Researcher: The target is the hydrogenase maturation factor HoxQ from Rhodovulum sp. P5: MVLSLLAELARHLDHLALTGEPAAIDLRSLPITPQGRERLEATLGRGEVTATIQSGGRSEVAETAYPGLWWVRHLGAGDRLLTERLEIATVPEALAAAPADIAAASARLAATLNALSEGEETHVTS

The starting antibody Fv, with heavy (HC) and light (LC) chains each numbered sequentially, is: VH: EVQLVQSGAEVKKPGASVKVSCKASGFFFTSGYTHWVRQRPGQGLEWIGWIDSSDGETMFDPKFQGKARITVDASISTAYLELSRLRSDDTAVYYCSRGLLAYWGQGTLVTVSS VL: AVVMTQTPLSLPVTLGQPASISCKSSQSLEEGDDPAILNWFQQRPGQSPKRLIYLVSNRSSGVPDRFSGSGSGTDFTLKISRVEAEDLGVYYCWQGLNDQGTFGQGTKLEIK

A model of the two together, with the target as the first chain:
């Protein structure tokens, strides 16, 4: 199991390097034992980056020792594990700002700037 | 970067219980096992068991079943070892470890004496 | 339960010379095609154990390349190609077959 997963990860990492196409492997959908997960985790190692993300729940991201290969967990209420996967990507999807969120943030910042600029006018402070 | 910090030394009487803590920092706590290991004075290392931080499932060496209890509080990245009905031969240093035993706490001395 | 037997239990060495420590398990540690869970540790007096080797032959980060691990089935070996003063201490093997764990008895590495 672990060797076959490592082989698949290696293929995905090679594909990412050649084409930029990301991939993911959902560990919760596989018959991997807790010990198999520990073997895999030990083999993939740890890089320098960890992150915790609040987005409709809590997401935990850890860089492996292999650039482009990320350990990602999504947690629900009471820290119940909802998903666990390995992402093969330059930047894991959980860390990337979605284009729609960026557009909304741009609009919100513009509105904030307008409110700050117009605050004196709307207050009839003459 | 990765650190496991254990609670301080304990002195207990026979029959009492003790709870040792192991707080993790600098890594992804909800992934993997936290192991507990005992070392009695002048003796070797003995594996006690582990807890899966993600769901609280545990596994023990048979000689510690009924003696040891392992729990986790994920909200503060802390695992616990609780030992019950202490005897003088439970006097030992207790270590926590993570990452397939890559990272170790500093150890907690538990002394059981009357 | 798996029993791990280390030999020798005491290993006097001369600095600069090689050292070899053996662990033998009571049953095969092989789990299909996956790497066996067999680790090696060093413990210096008054310190926590330090992992040297994991999954039979992989060196942990920061471990000098004079340490190497090998083996399969029931027989596993830790080698130190040239012993240095910092290598003194007690060495342990550990196995994790079937979500259980067992340490060997330990081998004390001492300078002659």
């Amino acid at each position: 199991m672990v060797l076959s997963l490592l082989a698949e990860l290696a293929r995905h990492l090679d594909h990412l390097a050649l084409t930029g196409e990301p991939a993911a492997i959902d560990l919760r959908s596989l018959p991997i034992t807790p010990q198999g997960r520990e073997r895999l985790e030990a083999t993939l190692g740890r890089g320098e980056v960890t992150a915790t993300i609040q987005s409709g729940g809590r997401s935990e991201v850890a860089e492996t020792a292999y650039p482009g290969l990320w350990w990602v967990r999504h947690l629900g209420a009471g820290d119940r594990l909802l998903t666990e996967r390995l992402e093969i990507a330059t930047v894991p999807e959980a860390l990337a700002a979605a284009p729609a969120d960026i557009a909304a943030a741009s609009a919100r910042l513009a509105a904030t700037l307008n409110a700050l600029s117009e605050g004196e006018e709307t207050h009839v402070t003459s | 970067e990765v650190q496991l910090v254990q609670s301080g030394a304990e002195v207990k009487k026979p029959g009492a219980s003790v709870k040792v803590s192991c707080k993790a920092s600098g890594f992804f706590f909800t992934s993997g096992y936290t192991h507990w290991v005992r070392q009695r004075p002048g003796q070797g290392l003995e594996w006690i068991g582990w807890i899966d931080s993600s769901d609280g499932e545990t596994m023990f060496d048979p000689k510690f079943q009924g003696k040891a209890r392992i729990t986790v509080d994920a909200s503060i990245s802390t695992a616990y070892l609780e030992l019950s009905r202490l005897r003088s031969d439970d006097t030992a240093v207790y270590y926590c470890s993570r990452g397939l035993l890559a990272y170790w706490g500093q150890g907690t001395l538990v002394t059981v004496s009357s | 339960a798996v029993v791990m037997t280390q030999t020798p239990l005491s290993l006097p060495v001369t600095l600069g010379q090689p050292a070899s420590i053996s662990c033998k398990s009571s049953q095969s540690l092989e789990e299909g095609d996956d790497p066996a869970i067999l680790n090696w540790f060093q413990q210096r007096p008054g310190q926590s154990p330090k992992r040297l080797i994991y999954l039979v032959s992989n060196r942990s980060s920061g471990v000098p390349d004079r340490f190497s691990g090998s083996g399969s089935g029931t027989d596993f070996t830790l080698k130190i190609s040239r012993v240095e003063a910092e290598d003194l201490g007690v060495y342990y093997c550990w196995q994790g077959l079937n979500d259980q764990g067992t340490f060997g008895q330990g081998t004390k590495l001492e300078i002659k």

Modeller: Every structure and outcome here is computed, and none comes from an assay.

Researcher: Is LC p.Gly96Tyr a neutral change for binding?

Modeller: No, it's predicted to be highly beneficial, and becomes the running best. In the third LC loop, glycine offers only a backbone hydrogen bond to target Gln35. Tyrosine packs against Gln35 and Glu38 and hydrogen-bonds to Glu38. Covering this helix probably outweighs the loss of HC Asp52's salt bridge to target Arg37.

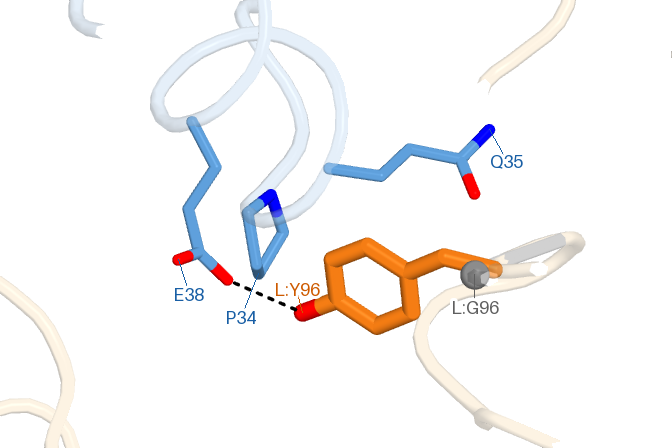
LC p.Gly96Tyr beside Pro34, Gln35 and Glu38, with the old side chain gray, the new orange and target residues blue. Dashes in these pictures mark polar contacts in a single prediction; only those that persist from model to model count as bonds in the text.

Researcher: If built, would HC p.Ser53Glu beat the running best?

Modeller: Probably not; they're predicted to be about even, so serine stays. Neither residue makes steady target contact from the second HC loop.

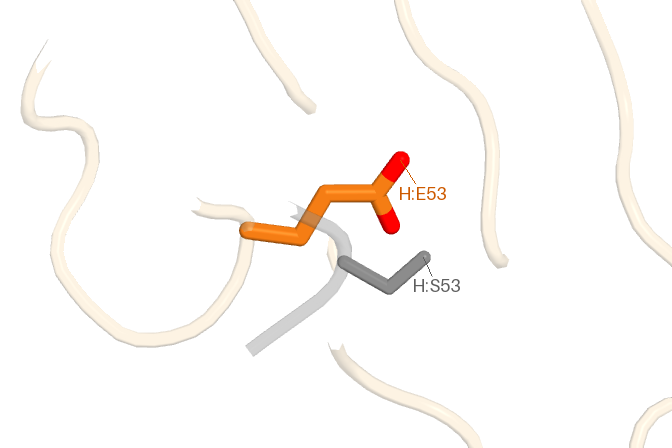
HC p.Ser53Glu, with no target residue close enough to draw.

Researcher: Rate HC p.Thr30Ala with p.Gly99Ser as positive, negative or null for affinity.

Modeller: Positive in the prediction, and both carry forward. In the first HC loop, Ala30 gives up threonine's hydrogen bond to target Glu60 and only grazes Leu75, Asp79 and Leu81. Ser99, in the third, newly brushes target Glu38. HC Ser31 gains a hydrogen bond to target Glu84, which may help, but neither swap can be credited alone.

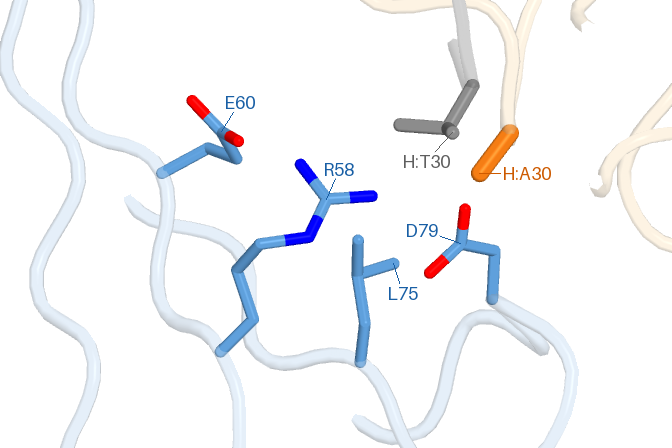
HC p.Thr30Ala near target Glu60, Leu75 and Asp79.

Researcher: What is the net effect of HC p.Phe28Tyr, p.Ala30Tyr and p.Leu100Phe?

Modeller: A large predicted loss. Phe28 normally rests on target Glu60, Arg73, Leu75 and Leu81, and Leu100 on Glu38. All three side chains grow, so crowding is plausible, but the mutant has no reliable placement to inspect.

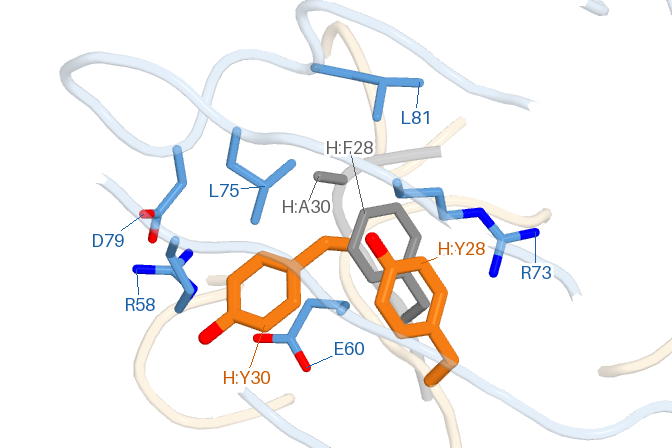
HC p.Phe28Tyr and p.Ala30Tyr near target Glu60, Arg73, Leu75 and Leu81.

Researcher: Are HC p.Ser31Glu and p.Tyr33Lys with LC p.Ile37Leu neutral?

Modeller: No, they're predicted to be severely detrimental. In the running best, Ser31 hydrogen-bonds to target Arg37 and Glu84, Tyr33 covers Pro34, Arg37 and Glu38, and Ile37 lies against Gln35 and Arg39. The new charges may disrupt that arrangement, though the mutant's pose is too uncertain to tell.

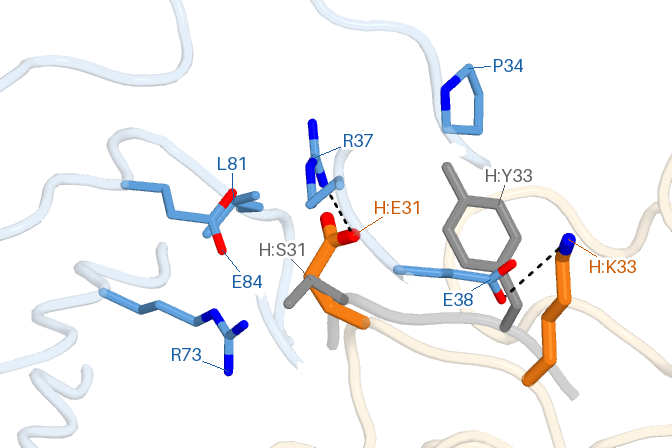
HC p.Ser31Glu and p.Tyr33Lys near target Pro34, Arg37, Glu38 and Glu84.

Researcher: Would HC p.Gly32Pro outdo the running best?

Modeller: Probably not; it's expected to fall short. Glycine makes no steady contact and proline just skims target Arg37, but neighbouring HC Ser31 loses both hydrogen bonds. Proline's constrained backbone may reshape the loop.

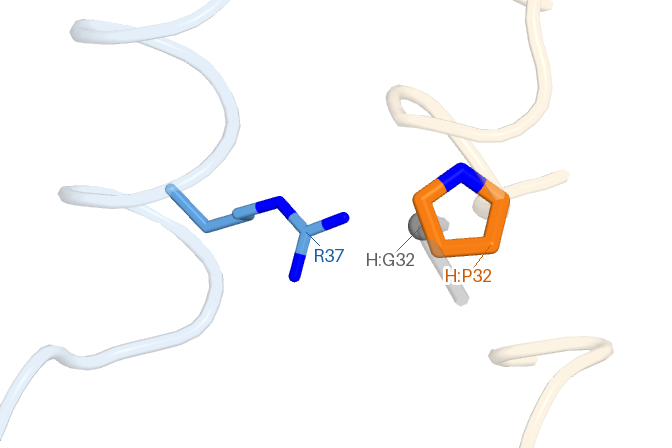
HC p.Gly32Pro beside target Arg37.

Researcher: How do you rate HC p.Leu100Lys with LC p.Asp33Val?

Modeller: Strongly negative, as modelled. Leu100 packs on target Glu38 and bonds to it through the backbone, while Asp33 hardly reaches target Leu3. Lysine could in principle pair with Glu38, but no dependable pose emerges, leaving the cause unclear.

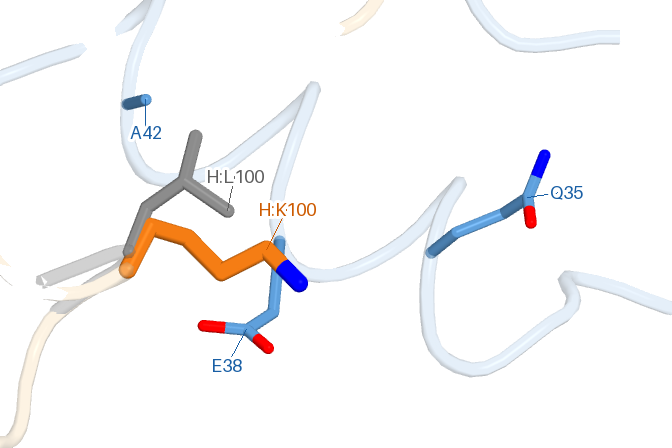
HC p.Leu100Lys laid onto the earlier pose, near target Gln35, Glu38 and Ala42.

Researcher: What is the net effect of HC p.Tyr33Ser, p.Ser99Gly and p.Leu100Ile?

Modeller: A large computed loss. Ser33 hydrogen-bonds to target Glu38 but lacks the ring's packing, and Gly99 makes only glancing contact. Ile100 touches target Glu38, Arg39 and Ala42 without leucine's backbone bond. HC His35 also loses its bond to Glu38. New polar contacts apparently cannot make up for these losses.

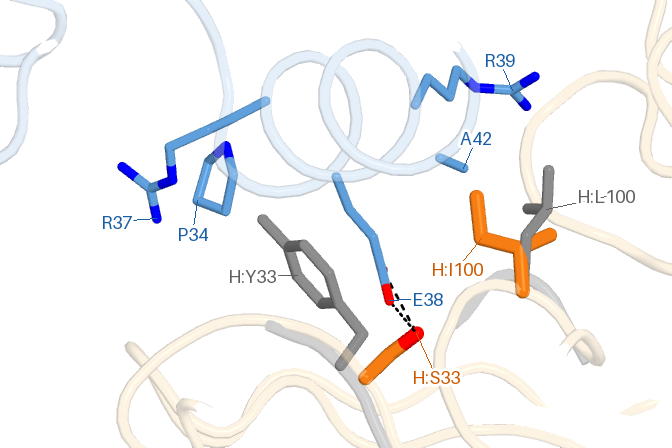
HC p.Leu100Ile and p.Tyr33Ser near target Pro34, Arg37, Glu38 and Ala42.

Researcher: Is HC p.Phe28Lys neutral?

Modeller: No, it's predicted to be very detrimental. Lysine keeps contact with target Glu60, loses Arg73, Leu75 and Leu81, and brings its positive charge near Arg58. Lost hydrophobic packing and repulsion probably both contribute.

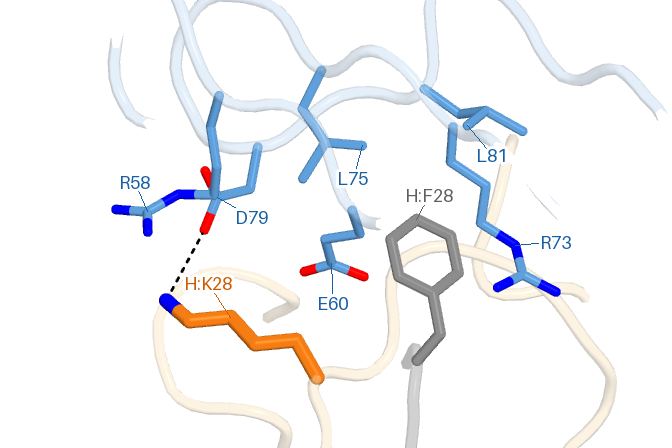
HC p.Phe28Lys near target Arg58, Glu60, Arg73, Leu75 and Leu81.

Researcher: Would HC p.Tyr33Asn and p.Leu100Ile with LC p.Asp33Pro beat the running best?

Modeller: Probably not; the prediction falls far short. Asn33 hydrogen-bonds to target Glu38 but leaves Pro34 and Arg37. Ile100 again packs without the backbone bond, and LC Pro33, like aspartate, scarcely meets target Leu3. Either HC swap could be responsible.

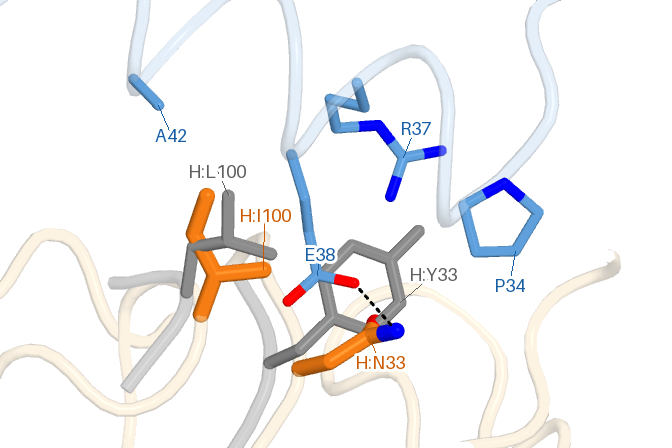
HC p.Tyr33Asn and p.Leu100Ile near target Pro34, Arg37, Glu38 and Ala42.

Researcher: Rate LC p.Asp99Asn for affinity.

Modeller: Null in the prediction, so aspartate stays. Both residues touch target Pro34 and hydrogen-bond to Gln35, suggesting the charge is dispensable.

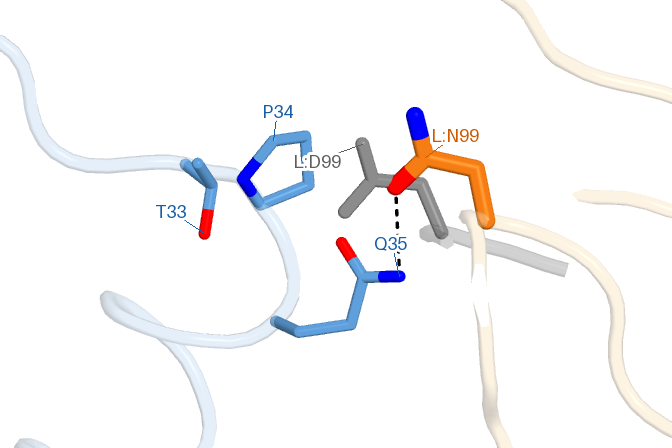
LC p.Asp99Asn beside target Thr33, Pro34 and Gln35.

Researcher: What is the net effect of HC p.Phe28Trp with p.Tyr33Arg?

Modeller: A large predicted loss. Tryptophan keeps target Arg73 but leaves Leu75 and Leu81 for Arg46, Ala62 and Trp71. Arg33 forms a salt bridge with target Glu38, yet no longer covers Pro34 or Arg37, and HC Ser31 and His35 lose their hydrogen bonds. Shape may matter more here than charge pairing.

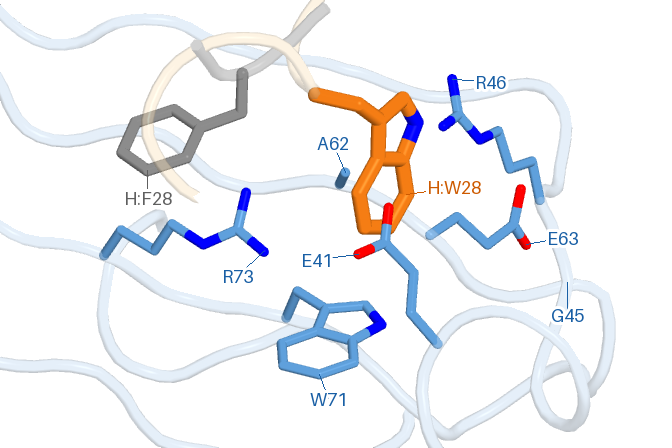
HC p.Phe28Trp near target Arg46, Ala62, Trp71 and Arg73.

Researcher: Is HC p.Ser54Asp with LC p.Glu31Asp and p.Asp99Gly neutral?

Modeller: No, it's predicted to be beneficial, and becomes the running best. Serine only brushes target Leu81, whereas Asp54 forms a salt bridge with Arg28. Asp31 keeps the hydrogen bond to target Gln35 and pairs with Arg39, as LC Asp34 loses its own bridge there. Gly99 sheds packing but retains a backbone bond to Gln35. Matching acids to arginines may explain the gain, though the swaps aren't separated.

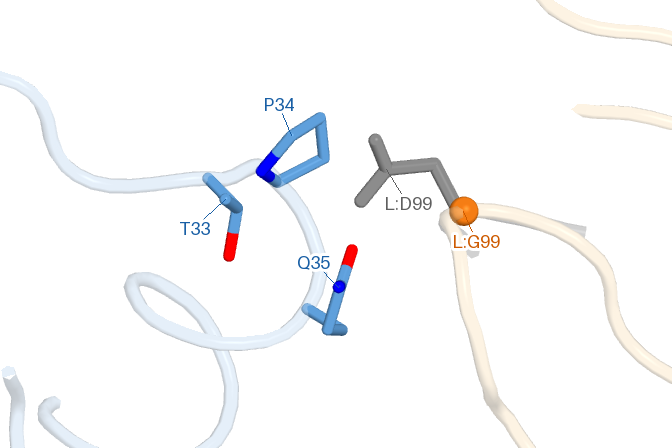
LC p.Asp99Gly beside target Thr33, Pro34 and Gln35.

Researcher: Would HC p.Phe28Trp, p.Trp50Tyr and p.Leu100Val beat the running best?

Modeller: Probably not; they're expected to fall far below it. Trp28 again leaves the target's leucines. Tyr50 still touches target Pro34, while Val100 packs on Glu38 without the backbone bond. HC Asp54 switches from target Arg28 to Arg73, close to the like charge of Glu84, suggesting the chain has shifted unfavorably.

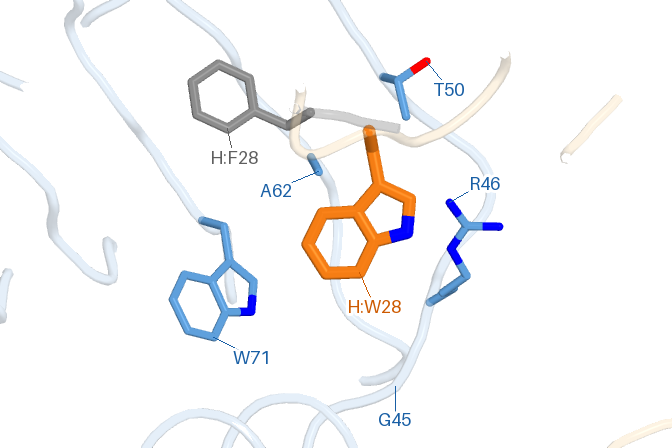
HC p.Phe28Trp near target Arg46, Ala62 and Trp71, with the old binder laid onto the new pose.

Researcher: How do you rate HC p.Tyr33Met with LC p.Ala36Trp?

Modeller: Negative, as predicted affinity goes. Methionine keeps target Pro34 and Glu38 but loses Arg37. Alanine grazes target Arg39, whereas tryptophan finds no steady partner. HC Trp50 also loses Pro34, and HC Leu100 its backbone bond, so the fit on the helix seems looser.

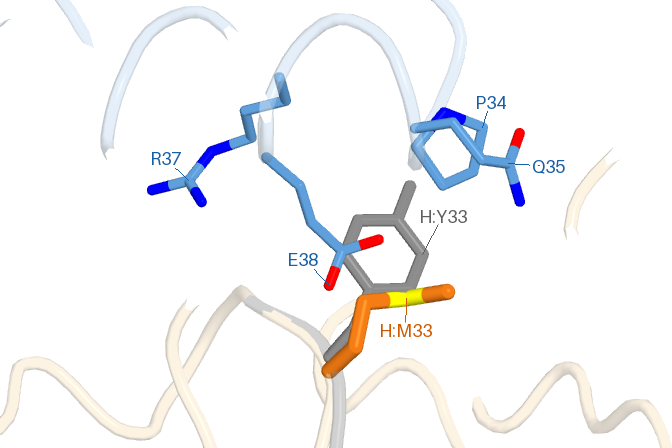
HC p.Tyr33Met near target Pro34, Arg37 and Glu38.

Researcher: What is the net effect of HC p.Asp54Pro with LC p.Ile37Thr?

Modeller: A predicted loss. Proline trades the salt bridge with target Arg28 for packing on Leu81. Threonine trades packing on target Gln35 and Arg39 for a hydrogen bond to Arg39. HC Phe28 also loses target Arg73, Leu75 and Leu81, which probably adds to the cost.

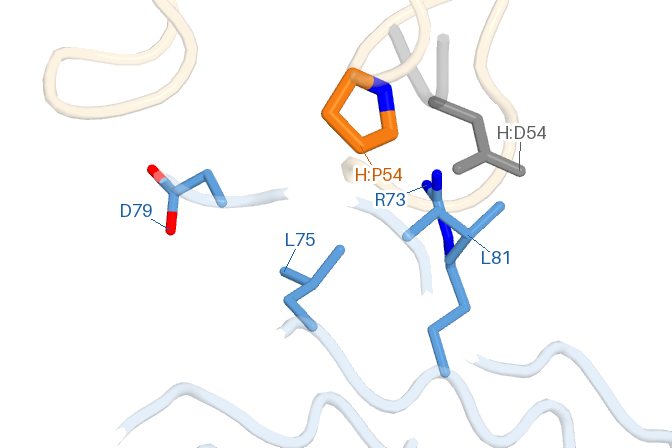
HC p.Asp54Pro near target Arg73, Leu75 and Leu81, with the old binder laid onto the new pose.

Researcher: Which design is best overall?

Modeller: The one carrying HC p.Thr30Ala, p.Ser54Asp and p.Gly99Ser with LC p.Glu31Asp, p.Gly96Tyr and p.Asp99Gly. Its interface is confidently modelled, and its predicted binding far exceeds the start's: VH: EVQLVQSGAEVKKPGASVKVSCKASGFFFASGYTHWVRQRPGQGLEWIGWIDSDDGETMFDPKFQGKARITVDASISTAYLELSRLRSDDTAVYYCSRSLLAYWGQGTLVTVSS VL: AVVMTQTPLSLPVTLGQPASISCKSSQSLEDGDDPAILNWFQQRPGQSPKRLIYLVSNRSSGVPDRFSGSGSGTDFTLKISRVEAEDLGVYYCWQYLNGQGTFGQGTKLEIK

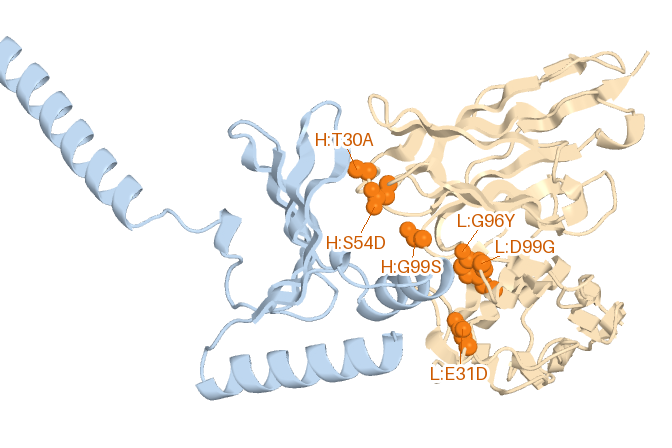
The final complex, target pale blue and binder pale orange, with side chains differing from the start as orange spheres.

Researcher: What does this target want from a binder?

Modeller: The predictions favor close packing around the target's Pro34–Ala42 helix. LC Tyr96 supplies both a ring and a hydrogen bond to target Glu38, and is the clearest single gain. HC Tyr33, Trp50 and Leu100 and LC Ile37 add packing, with HC His35 also bonding to Glu38. On the target's strands, they favor phenylalanine at HC 28 against Leu75 and Leu81, and a small polar HC Ser31 linking target Arg37 and Glu84. Aspartates at HC 54 and LC 31 suit target Arg28 and Arg39.

Avoid lysine at HC 28 and proline at HC 32. Every mutant replacing HC Tyr33 or Leu100, or enlarging Phe28, also fares worse, though always alongside other swaps. In these predictions, a new hydrogen bond or salt bridge seldom repays lost aromatic packing.